User: I have an antibody Fv, a heavy-chain and a light-chain variable domain, posed against a DUF6455 family protein from Celeribacter sp. What does the surface it covers look like? The sequences are these.
Target: MPMSVNPTFRGHSMLLSEMAETLGVDLAGAVRRGDIAPLDLVNRVYRCQSCSSPDICSKFIAAHKQTGARLAPCYCRNKEALEQMARVEATPSTRARSDKR
Starting antibody: VH: QVQLVQSGAEVKKPGSSVKVSCKASGGSINDYFLSWVRQAPGQGLEWMGGIIPFFGVANYAQKFQGRVTITADESTSTAYMELSSLRSEDTAVYYCARPGDDRRYYALDVWGKGTTVTVSS VL: QSVLTQPPSVSAAPGQKVTISCSGSSSNIERNSVSWYQQLPGTAPKLLIYDNNKRPSGIPDRFSGSKSGTSATLGITGLQTGDEADYYCGTANEEHNVPAVFGGGTKLTVL

The two are predicted to dock like this:
């Protein structure tokens, strides 16, 4: 039975986490630090579940696993949010921040 | 076919804590945003909080912030809700519940049978 | 007081139709999917309607849902004595950053 073609909430949690890591973002860490709200993370997973390009997303992640990427692909339903988080992660003080922006 | 099996009824004194478990059978707890909902006798449903077990990230209703802790153990497919500093008004049935498969909704499709917690002074 | 307002009770005879309203706001009902739950006495809630107007498998089509603006409505036709229960609407509330808020509930009595 083909399971990977229509990914679940868990499958998209993994895919979102992997895309974020490709952009230099640790999503679980961002929530712990208060850089994003827990409900926003839930909504990001749901937005990812609405994506029509999960196979291409997986290939992008694999292609950039060693090098990383500066920008999310144009089809990513979380592109702007992930790139904003990546900019926050890149500053020297991001790990000391406690909450919302 | 997923079932949510909850721990048994508890009788507690004011000021103590209670920890209720919710075990997913026939599936993985990591597949869902798992919610805890309570219902005091004769009252309506009240969302307490929920967890994304994959990330280990919990979200709490403001009313319970600071008193509730929701966790999940992936290896046993079990979630926990701990409510501390119990008061008589915390007497309620506590439900765990999760949304339907592959849906972008907060609609709670699968419910545990509930755990009655009685706080008596 | 609940963020989502429902009438406390409604009643009708077997075979009749009843509607149950749920009033909210732009931060909840208008912008989010609405669900409805049935709670029979002594049991856990059961999902009747999700995504405003869709029924899970096993829910008969005499149960219906609709949404207009900041209000949602549950319709029940062909009332049966087994429909006597409490009914709750639910949706996300963006104002308070919570994924689930419930109406106060409506007790349906079938005469």
């Amino acid at each position: 039975m083909p399971m990977s073609v229509n990914p679940t909430f868990r499958g998209h949690s993994m895919l979102l986490s992997e895309m974020a890591e490709t952009l230099g973002v640790d999503l679980a860490g961002a929530v712990r630090r208060g850089d994003i709200a827990p409900l926003d993370l839930v909504n990001r997973v749901y937005r990812c579940q609405s994506c029509s390009s999960p196979d291409i997303c997986s290939k992008f992640i694999a292609a950039h696993k060693q090098t990383g990427a500066r920008l999310a692909p144009c089809y990513c339903r979380n592109k702007e949010a992930l790139e904003q988080m990546a900019r926050v992660e890149a500053t020297p003080s991001t790990r000391a921040r406690s909450d919302k922006r | 076919q997923v079932q949510l099996v909850q721990s048994g009824a508890e009788v507690k004194k004011p000021g103590s804590s209670v920890k209720v478990s919710c075990k997913a059978s026939g599936g993985s707890i990591n597949d869902y945003f798992l919610s805890w909902v309570r219902q005091a006798p004769g009252q309506g449903l009240e969302w307490m909080g929920g967890i994304i077990p994959f990330f280990g990230v919990a979200n709490y209703a403001q009313k319970f912030q600071g008193r509730v802790t929701i966790t999940a153990d992936e290896s046993t497919s079990t979630a926990y809700m701990e409510l501390s500093s119990l008061r008589s008004e915390d007497t309620a049935v506590y439900y765990c519940a999760r949304p339907g498969d592959d849906r972008r909704y907060y609609a709670l499709d699968v419910w545990g049978k509930g755990t009655t917690v009685t706080v008596s002074s | 007081q609940s963020v989502l307002t429902q009438p406390p009770s409604v009643s009708a005879a077997p075979g009749q139709k009843v509607t149950i309203s749920c009033s909210g706001s732009s931060s909840n009902i208008e912008r989010n999917s609405v669900s409805w739950y049935q709670q029979l006495p002594g049991t856990a809630p059961k999902l009747l309607i999700y995504d405003n107007n869709k029924r899970p498998s096993g829910i008969p089509d005499r149960f219906s849902g609709s949404k207009s603006g900041t209000s949602a409505t549950l319709g029940i036709t062909g009332l049966q004595t087994g429909d006597e229960a409490d009914y709750y609407c639910g949706t996300a509330n963006e104002e308070h950053n919570v994924p689930a808020v419930f109406g106060g509930g409506t007790k349906l009595t079938v005469l």

Model: It is a mostly helical surface with a greasy middle. Target Leu27, Ala28, Val31, Leu41, Val42 and Val45 supply much of the oil, with target Phe9 and Met14 nearby. Polar groups interrupt it: target Ser13 and Ser17, target Asn43 and Tyr46, and the positively charged target Arg10.

The starting heavy-chain does most of the work. In CDR-H2, Phe55 sits against target Ser13, Ser17, Leu27 and Leu41, while Phe54 covers target Ser13 and Met14. Ile52 rests on target Phe9, Leu41 and Val42. In CDR-H3, Tyr106 hydrogen-bonds to target Asn43, and framework Glu74 forms a salt bridge with target Arg10. The light-chain adds only Asn97 and Pro99, both against target Leu39.

Everything here is computed: the structures are models, and better or worse reflects predicted interface quality, not measured affinity. Numbering runs sequentially along each chain.

User: Quick sanity check on heavy-chain D31Q + Y106M, one mutation in CDR-H1 and one in CDR-H3: gain, loss or wash?

Model: Loss, by prediction, so the starting design remains the running best. Asp31 only grazes target Thr8, Phe9 and Arg10, whereas Tyr106 has its hydrogen bond to target Asn43. The model can't place either replacement reliably, so there are no new contacts to read. Methionine can't offer tyrosine's hydroxyl, which may matter beside a polar asparagine, but the round doesn't separate the two mutations.

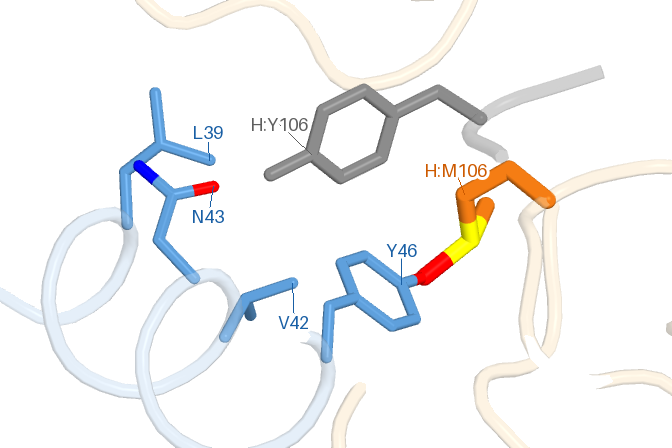
Close-up of heavy-chain Y106M, with the old side chain in gray, the new one in orange, and target Leu39, Val42, Asn43 and Tyr46 in blue. Here and below, any dashes link polar atoms that lie close in one sampled model; the description keeps to bonds found in a majority of the models.

User: Relative to the running best, would heavy-chain D31M + F54W be expected to raise or lower binding to the target?

Model: Lower it, most likely, and by a wide margin; the running best stands. Phe54 starts out against target Ser13 and Met14, and Asp31 lies near target Arg10. Neither new side chain settles into a trustworthy position. One plausible factor is that methionine removes a negative charge close to a positive arginine. The bulkier tryptophan could be equally to blame, since the two changed together.

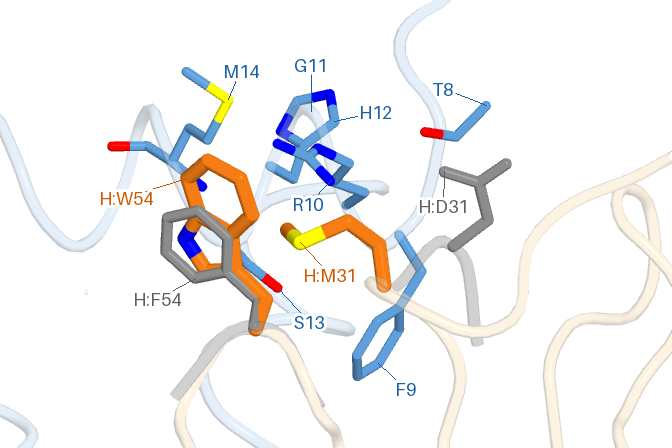
Close-up of heavy-chain F54W and D31M, with the variant laid onto the earlier design's pose, near target Thr8, Phe9, Arg10, Gly11, His12, Ser13 and Met14.

User: Is the binding of the binder to the target lower or higher after heavy-chain D102L, in CDR-H3?

Model: Neither; it is predicted to be essentially the same, and the running best is unchanged. Asp102 makes only a glancing contact with target Pro7, and Leu102 makes an equally slight one with target Tyr46. With so little at stake on either side, a flat result is unsurprising.

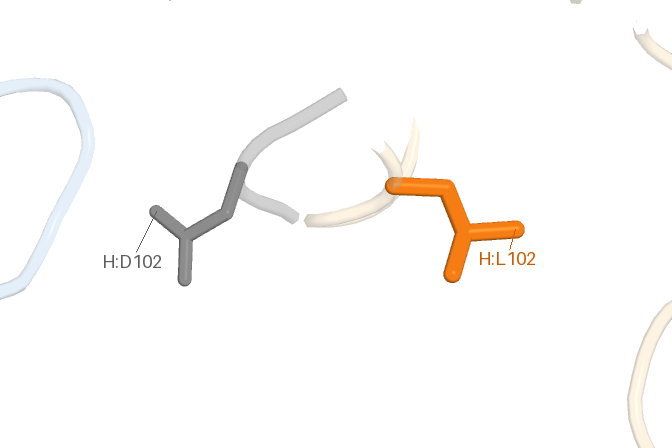
Close-up of heavy-chain D102L, with the old binder laid onto the new pose and no target residue close enough to be drawn.

User: Does heavy-chain N30Y, in CDR-H1, cost us anything in binding to the target?

Model: No, it is predicted to gain binding, and it becomes the running best. Asn30 already lies against target Arg10, and Tyr30 keeps that same partner. The likely benefit is a larger, aromatic surface for the arginine side chain to rest on. The gain comes even though light-chain Asn97 loses its contact with target Leu39.

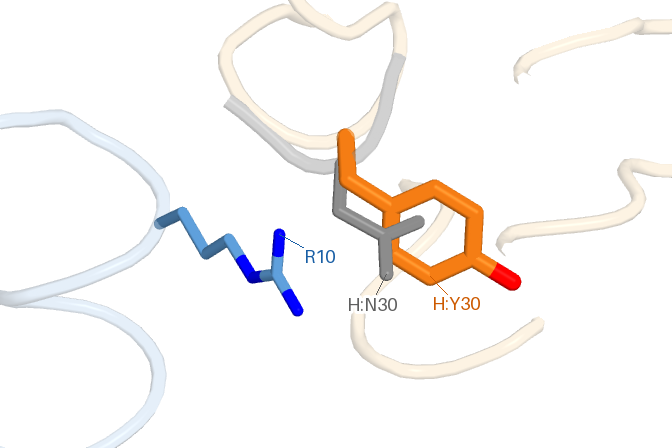
Close-up of heavy-chain N30Y beside target Arg10.

User: Is binding better after heavy-chain F55A + Y106S, or not?

Model: Not. It's predicted to be much worse, and the N30Y design stays as the running best. Phe55 fills a mostly greasy spot formed by target Ser13, Ser17, Leu27 and Leu41. Tyr106 touches target Val42 and Tyr46 and hydrogen-bonds to target Asn43. Both replacements are far smaller, and neither is confidently placed. Lost bulk is the probable problem, though the share owed to each position is unknown.

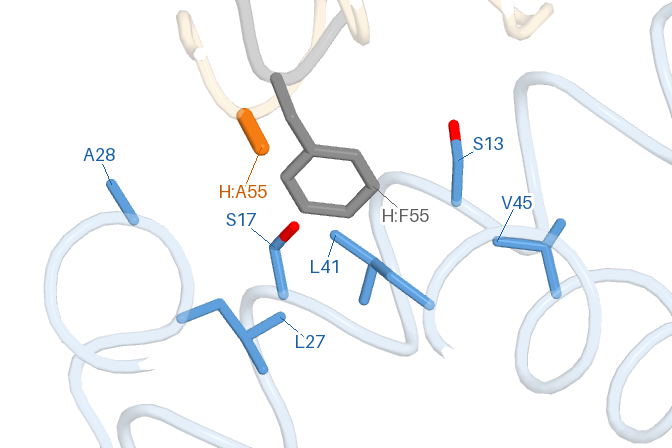
Close-up of heavy-chain F55A near target Ser13, Ser17, Leu27, Ala28, Leu41 and Val45.

User: Quick sanity check on heavy-chain Y105R + light-chain N97S, which pairs the two CDR3 loops: gain, loss or wash?

Model: Gain, by prediction, and the pair is carried forward as the running best. Tyr105 had merely brushed target Tyr46. Arg105 now lies against target Tyr46 and Gln49, with one hydrogen bond from its own backbone to target Tyr46 and another from its side chain to that residue's backbone. Light-chain Ser97 trades a contact with target Ala37 for a hydrogen bond to target Asn43 and contact with target Tyr46.

The added polar contacts suit this polar edge and probably help. They outweigh heavy-chain Tyr106 losing its hydrogen bond to target Asn43 and its contact with target Val42. Which mutation matters more can't be told.

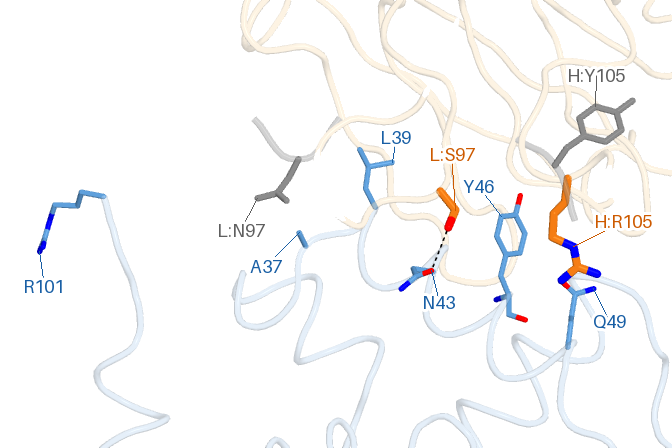
Close-up of heavy-chain Y105R and light-chain N97S near target Ala37, Leu39, Asn43, Tyr46, Gln49 and Arg101.

User: Relative to the running best, would heavy-chain F33P, in CDR-H1, be expected to raise or lower binding to the target?

Model: Raise it, most likely, so F33P joins the running best. Phe33 touches target Phe9, Leu39 and Val42; Pro33 keeps the first and last but gives up target Leu39. The more telling change may be next door, where heavy-chain Asp31 now forms a salt bridge with target Arg10, a natural match of opposite charges. Heavy-chain Phe55 also picks up target Val45. Some contacts disappear, including Val57 with target Pro38 and Arg105 with target Gln49.

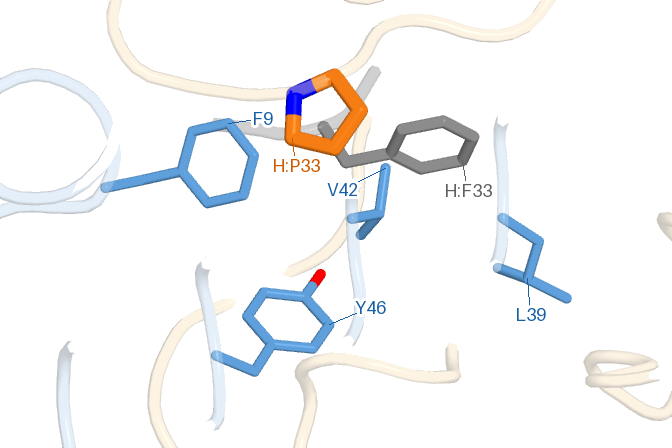
Close-up of heavy-chain F33P near target Phe9, Leu39, Val42 and Tyr46.

User: Is the binding of the binder to the target lower or higher after heavy-chain D31W?

Model: Lower, by a large predicted margin, and the running best holds. Asp31 has its salt bridge to target Arg10, and tryptophan carries no charge to replace it. The model doesn't settle on a position for Trp31, so its own contacts can't be judged. Losing the charge pair is the simplest reading.

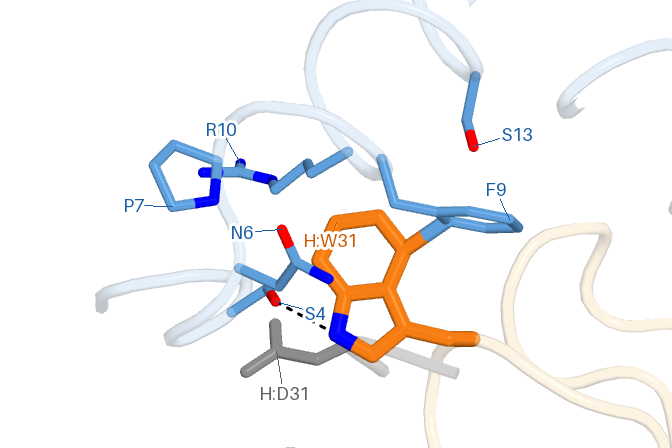
Close-up of heavy-chain D31W near target Ser4, Asn6, Pro7, Phe9, Arg10 and Ser13.

User: Does heavy-chain F55V + P99E cost us anything in binding to the target?

Model: Yes, a great deal of binding is predicted to be lost, and the running best stays put. Phe55 reaches target Ser13, Leu27, Leu41 and Val45; Val55 covers only target Ala28 and Leu41. In CDR-H3, Pro99 had grazed target Tyr46, and Glu99 hydrogen-bonds to it. Heavy-chain Asp102 gains a hydrogen bond to the backbone of target Thr8, but Ile52 loses target Phe9 and Leu41.

Valine is probably too small to fill the space phenylalanine leaves. Still, P99E came along with it, so the blame can't be assigned cleanly.

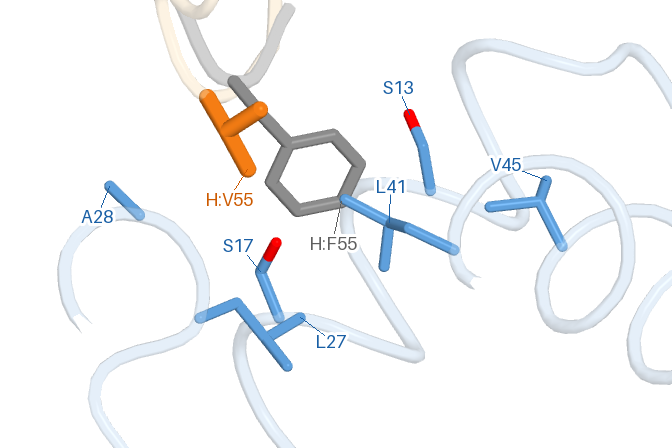
Close-up of heavy-chain F55V near target Ser13, Ser17, Leu27, Ala28, Leu41 and Val45.

User: Is binding better after heavy-chain F55Y, or not?

Model: Not. It's predicted to be worse, and the running best keeps Phe55. Tyr55 holds on to target Ser13, Leu27 and Leu41, adds target Ser17, and gains a hydrogen bond to the backbone of target Ser13. It loses target Val45, and heavy-chain Tyr106 no longer rests on target Asn43. Perhaps a polar hydroxyl fits poorly in such an oily pocket, even with a hydrogen bond in return.

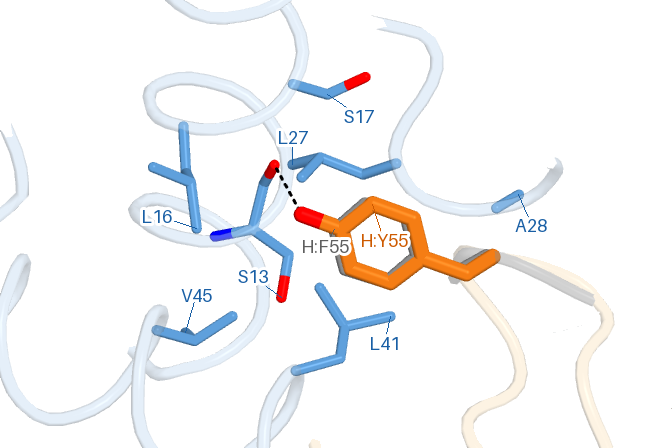
Close-up of heavy-chain F55Y near target Ser13, Leu16, Ser17, Leu27, Ala28, Leu41 and Val45.

User: Quick sanity check on light-chain P99N, in CDR-L3: gain, loss or wash?

Model: Loss, by prediction, with no change to the running best. Pro99 has no lasting contact with the target at this stage, and Asn99 lightly touches target Leu39 and Val42. A polar side chain facing two greasy ones is a poor match, which may contribute. On the heavy-chain, Pro33 loses target Val42, Val57 loses target Ala28, and Arg105 loses its backbone hydrogen bond to target Tyr46.

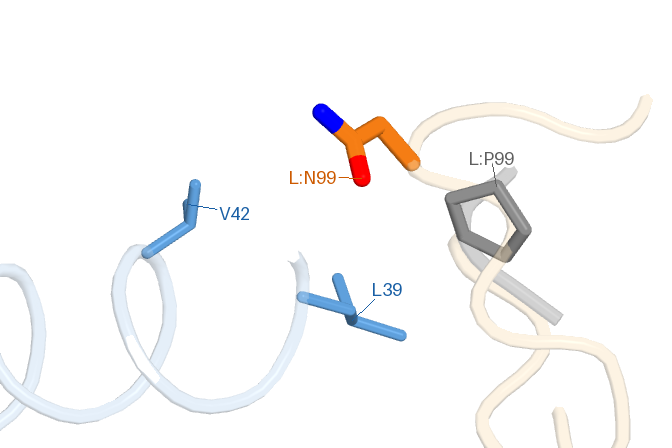
Close-up of light-chain P99N near target Leu39 and Val42, with the old binder laid onto the new pose.

User: Relative to the running best, would heavy-chain N59V, in CDR-H2, be expected to raise or lower binding to the target?

Model: Lower it, most likely; Asn59 stays in the running best. Both asparagine and valine lie against target Pro38, so the local contact offers no explanation. Elsewhere on the heavy-chain, Ile52 loses target Leu41 and Pro33 loses target Val42, while Val57 gains target Pro38 and Tyr106 gains target Leu39. That mixed picture doesn't settle the cause.

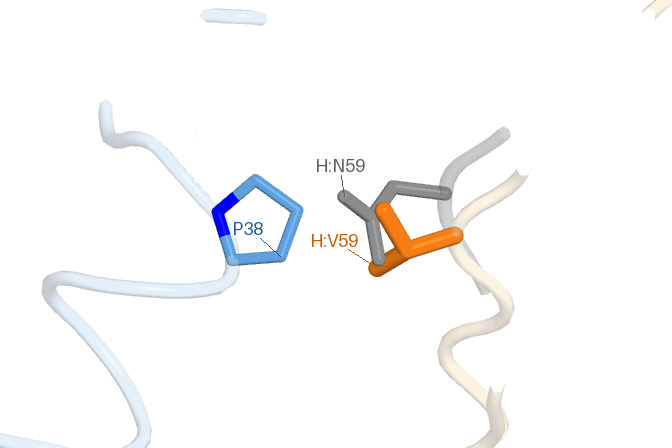
Close-up of heavy-chain N59V beside target Pro38.

User: Is the binding of the binder to the target lower or higher after heavy-chain S28T, in CDR-H1?

Model: Lower, according to the prediction, and the running best is kept. Serine and threonine both make the same faint contact with target Arg10, and they differ by a single methyl group. Heavy-chain Pro33 and Arg105 lose contacts with target Val42 and Tyr46, while Asp31 and Arg103 gain some with target Arg10 and Gln49. The contacts don't really account for the drop.

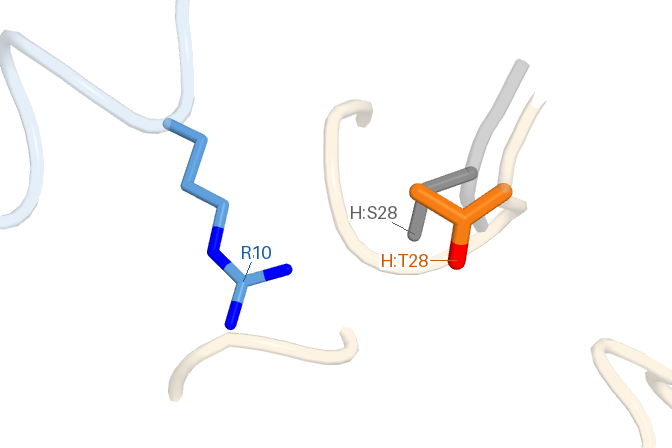
Close-up of heavy-chain S28T beside target Arg10.

User: Does heavy-chain D31V cost us anything in binding to the target?

Model: Yes, a large loss of binding is predicted, and the running best still has Asp31. The salt bridge to target Arg10 gives way to a hydrogen bond between the two backbones, and the whole pose shifts. Valine is uncharged, like tryptophan in the earlier round, so both single mutations fit the idea that this spot needs a negative charge.

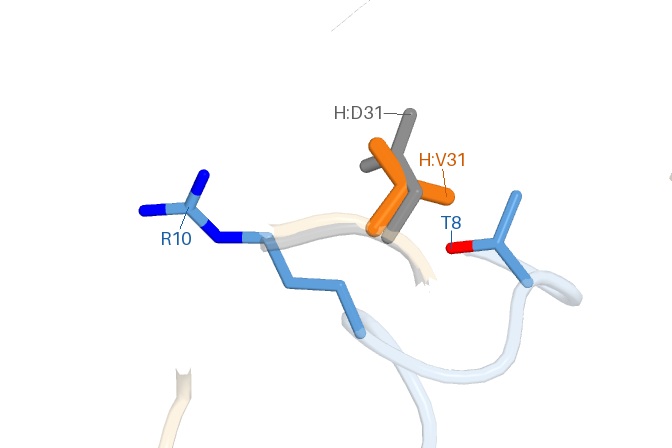
Close-up of heavy-chain D31V near target Thr8 and Arg10.

User: Is binding better after heavy-chain G56D + light-chain N93D, or not?

Model: Not better; it is predicted to be unchanged, so the running best stays. Gly56 had grazed target Arg32, and Asp56 makes no steady contact. Light-chain residue 93 barely meets target Leu39 either way. Heavy-chain Pro33 and Arg105 again lose target Val42 and the backbone hydrogen bond to target Tyr46, just as in the P99N, N59V and S28T rounds. Here the result is flat, so those two losses alone probably don't explain the earlier drops.

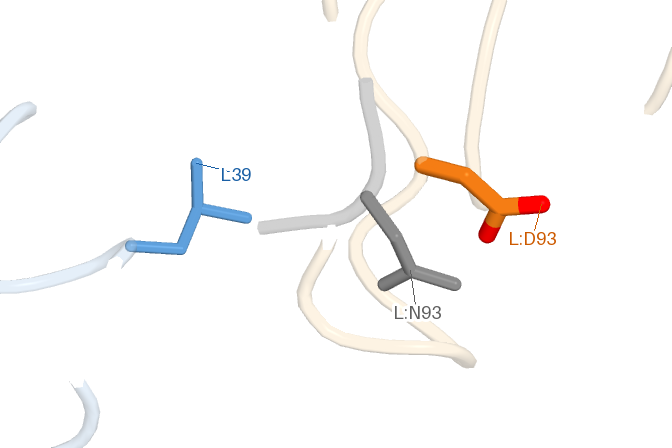
Close-up of light-chain N93D near target Leu39.

User: Quick sanity check on light-chain H96G, in CDR-L3: gain, loss or wash?

Model: Wash, by prediction, and the running best is left alone. His96 has no steady contact to lose, and Gly96 only skims target Leu39 and Asn43. Heavy-chain Tyr106 gives up its contacts with target Asn43, while heavy-chain Asn59 gains target Leu39. The histidine side chain seems to contribute little.

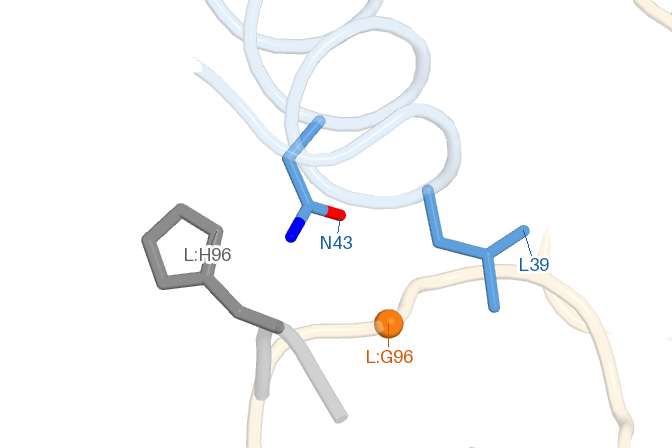
Close-up of light-chain H96G near target Leu39 and Asn43, with the old binder laid onto the new pose.

User: Relative to the running best, would heavy-chain F54S, in CDR-H2, be expected to raise or lower binding to the target?

Model: Neither; it would likely leave binding unchanged, and the running best keeps Phe54. The phenylalanine covers target Ser13 and Met14. Ser54 swaps that for a hydrogen bond to target Ser13, and neighboring Gly56 gains a backbone hydrogen bond to target Arg32. The new polar contacts may offset the lost greasy one.

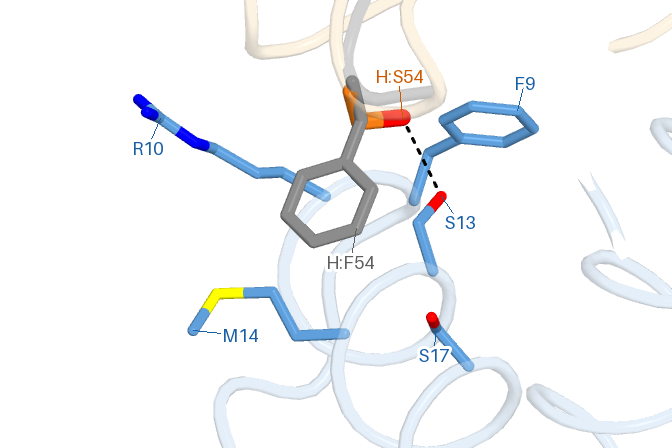
Close-up of heavy-chain F54S near target Phe9, Arg10, Ser13, Met14 and Ser17.

User: So which design comes out on top, and what does it carry?

Model: The one that reached F33P. It combines heavy-chain N30Y, F33P and Y105R with light-chain N97S, and is predicted to be far better than the start.
Final design: VH: QVQLVQSGAEVKKPGSSVKVSCKASGGSIYDYPLSWVRQAPGQGLEWMGGIIPFFGVANYAQKFQGRVTITADESTSTAYMELSSLRSEDTAVYYCARPGDDRRRYALDVWGKGTTVTVSS VL: QSVLTQPPSVSAAPGQKVTISCSGSSSNIERNSVSWYQQLPGTAPKLLIYDNNKRPSGIPDRFSGSKSGTSATLGITGLQTGDEADYYCGTANEEHSVPAVFGGGTKLTVL

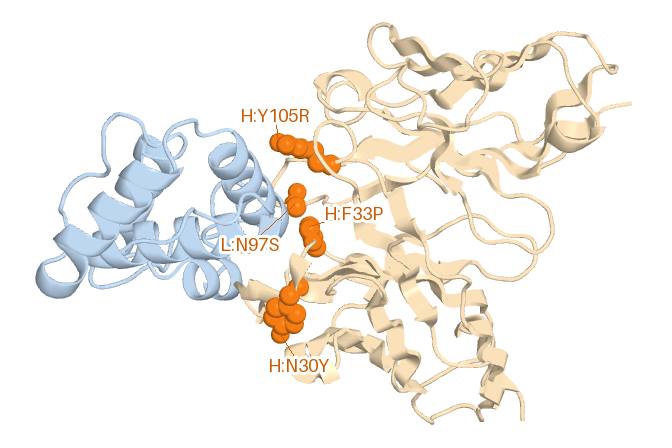
The whole final complex, with the target in pale blue, the binder in pale orange, and the side chains that differ from the start as orange spheres.

User: What does this target want from a binder, then?

Model: The predictions favor a heavy-chain-led interface with a greasy center and a charged edge. At the center, position 55 wants phenylalanine. Tyrosine alone is worse, and alanine and valine each appear in much worse designs, though alongside other mutations. Ile52 and Val57 also cover greasy target residues, but neither was varied.

At the edge, target Arg10 favors a negative charge at position 31: tryptophan and valine are each costly alone, and glutamine and methionine appear in losing pairs. Tyrosine beats asparagine at position 30, against the same arginine. Glu74 also pairs with it, but was never tested.

Proline is favored over phenylalanine at position 33. Near target Tyr46 and Asn43, polar side chains look useful: heavy-chain Arg105 and light-chain Ser97 gained as a pair, so their separate value is open. Tyr106 is worth keeping, though it was only ever changed alongside another residue.

The predictions also favor keeping heavy-chain Ser28 and Asn59 and light-chain Pro99, for reasons the contacts leave unclear. There is more freedom at heavy-chain 102, at light-chain 96, and at heavy-chain 54, where serine does as well as phenylalanine. The things to avoid are shrinking or adding polarity at 55, and removing the charge at 31.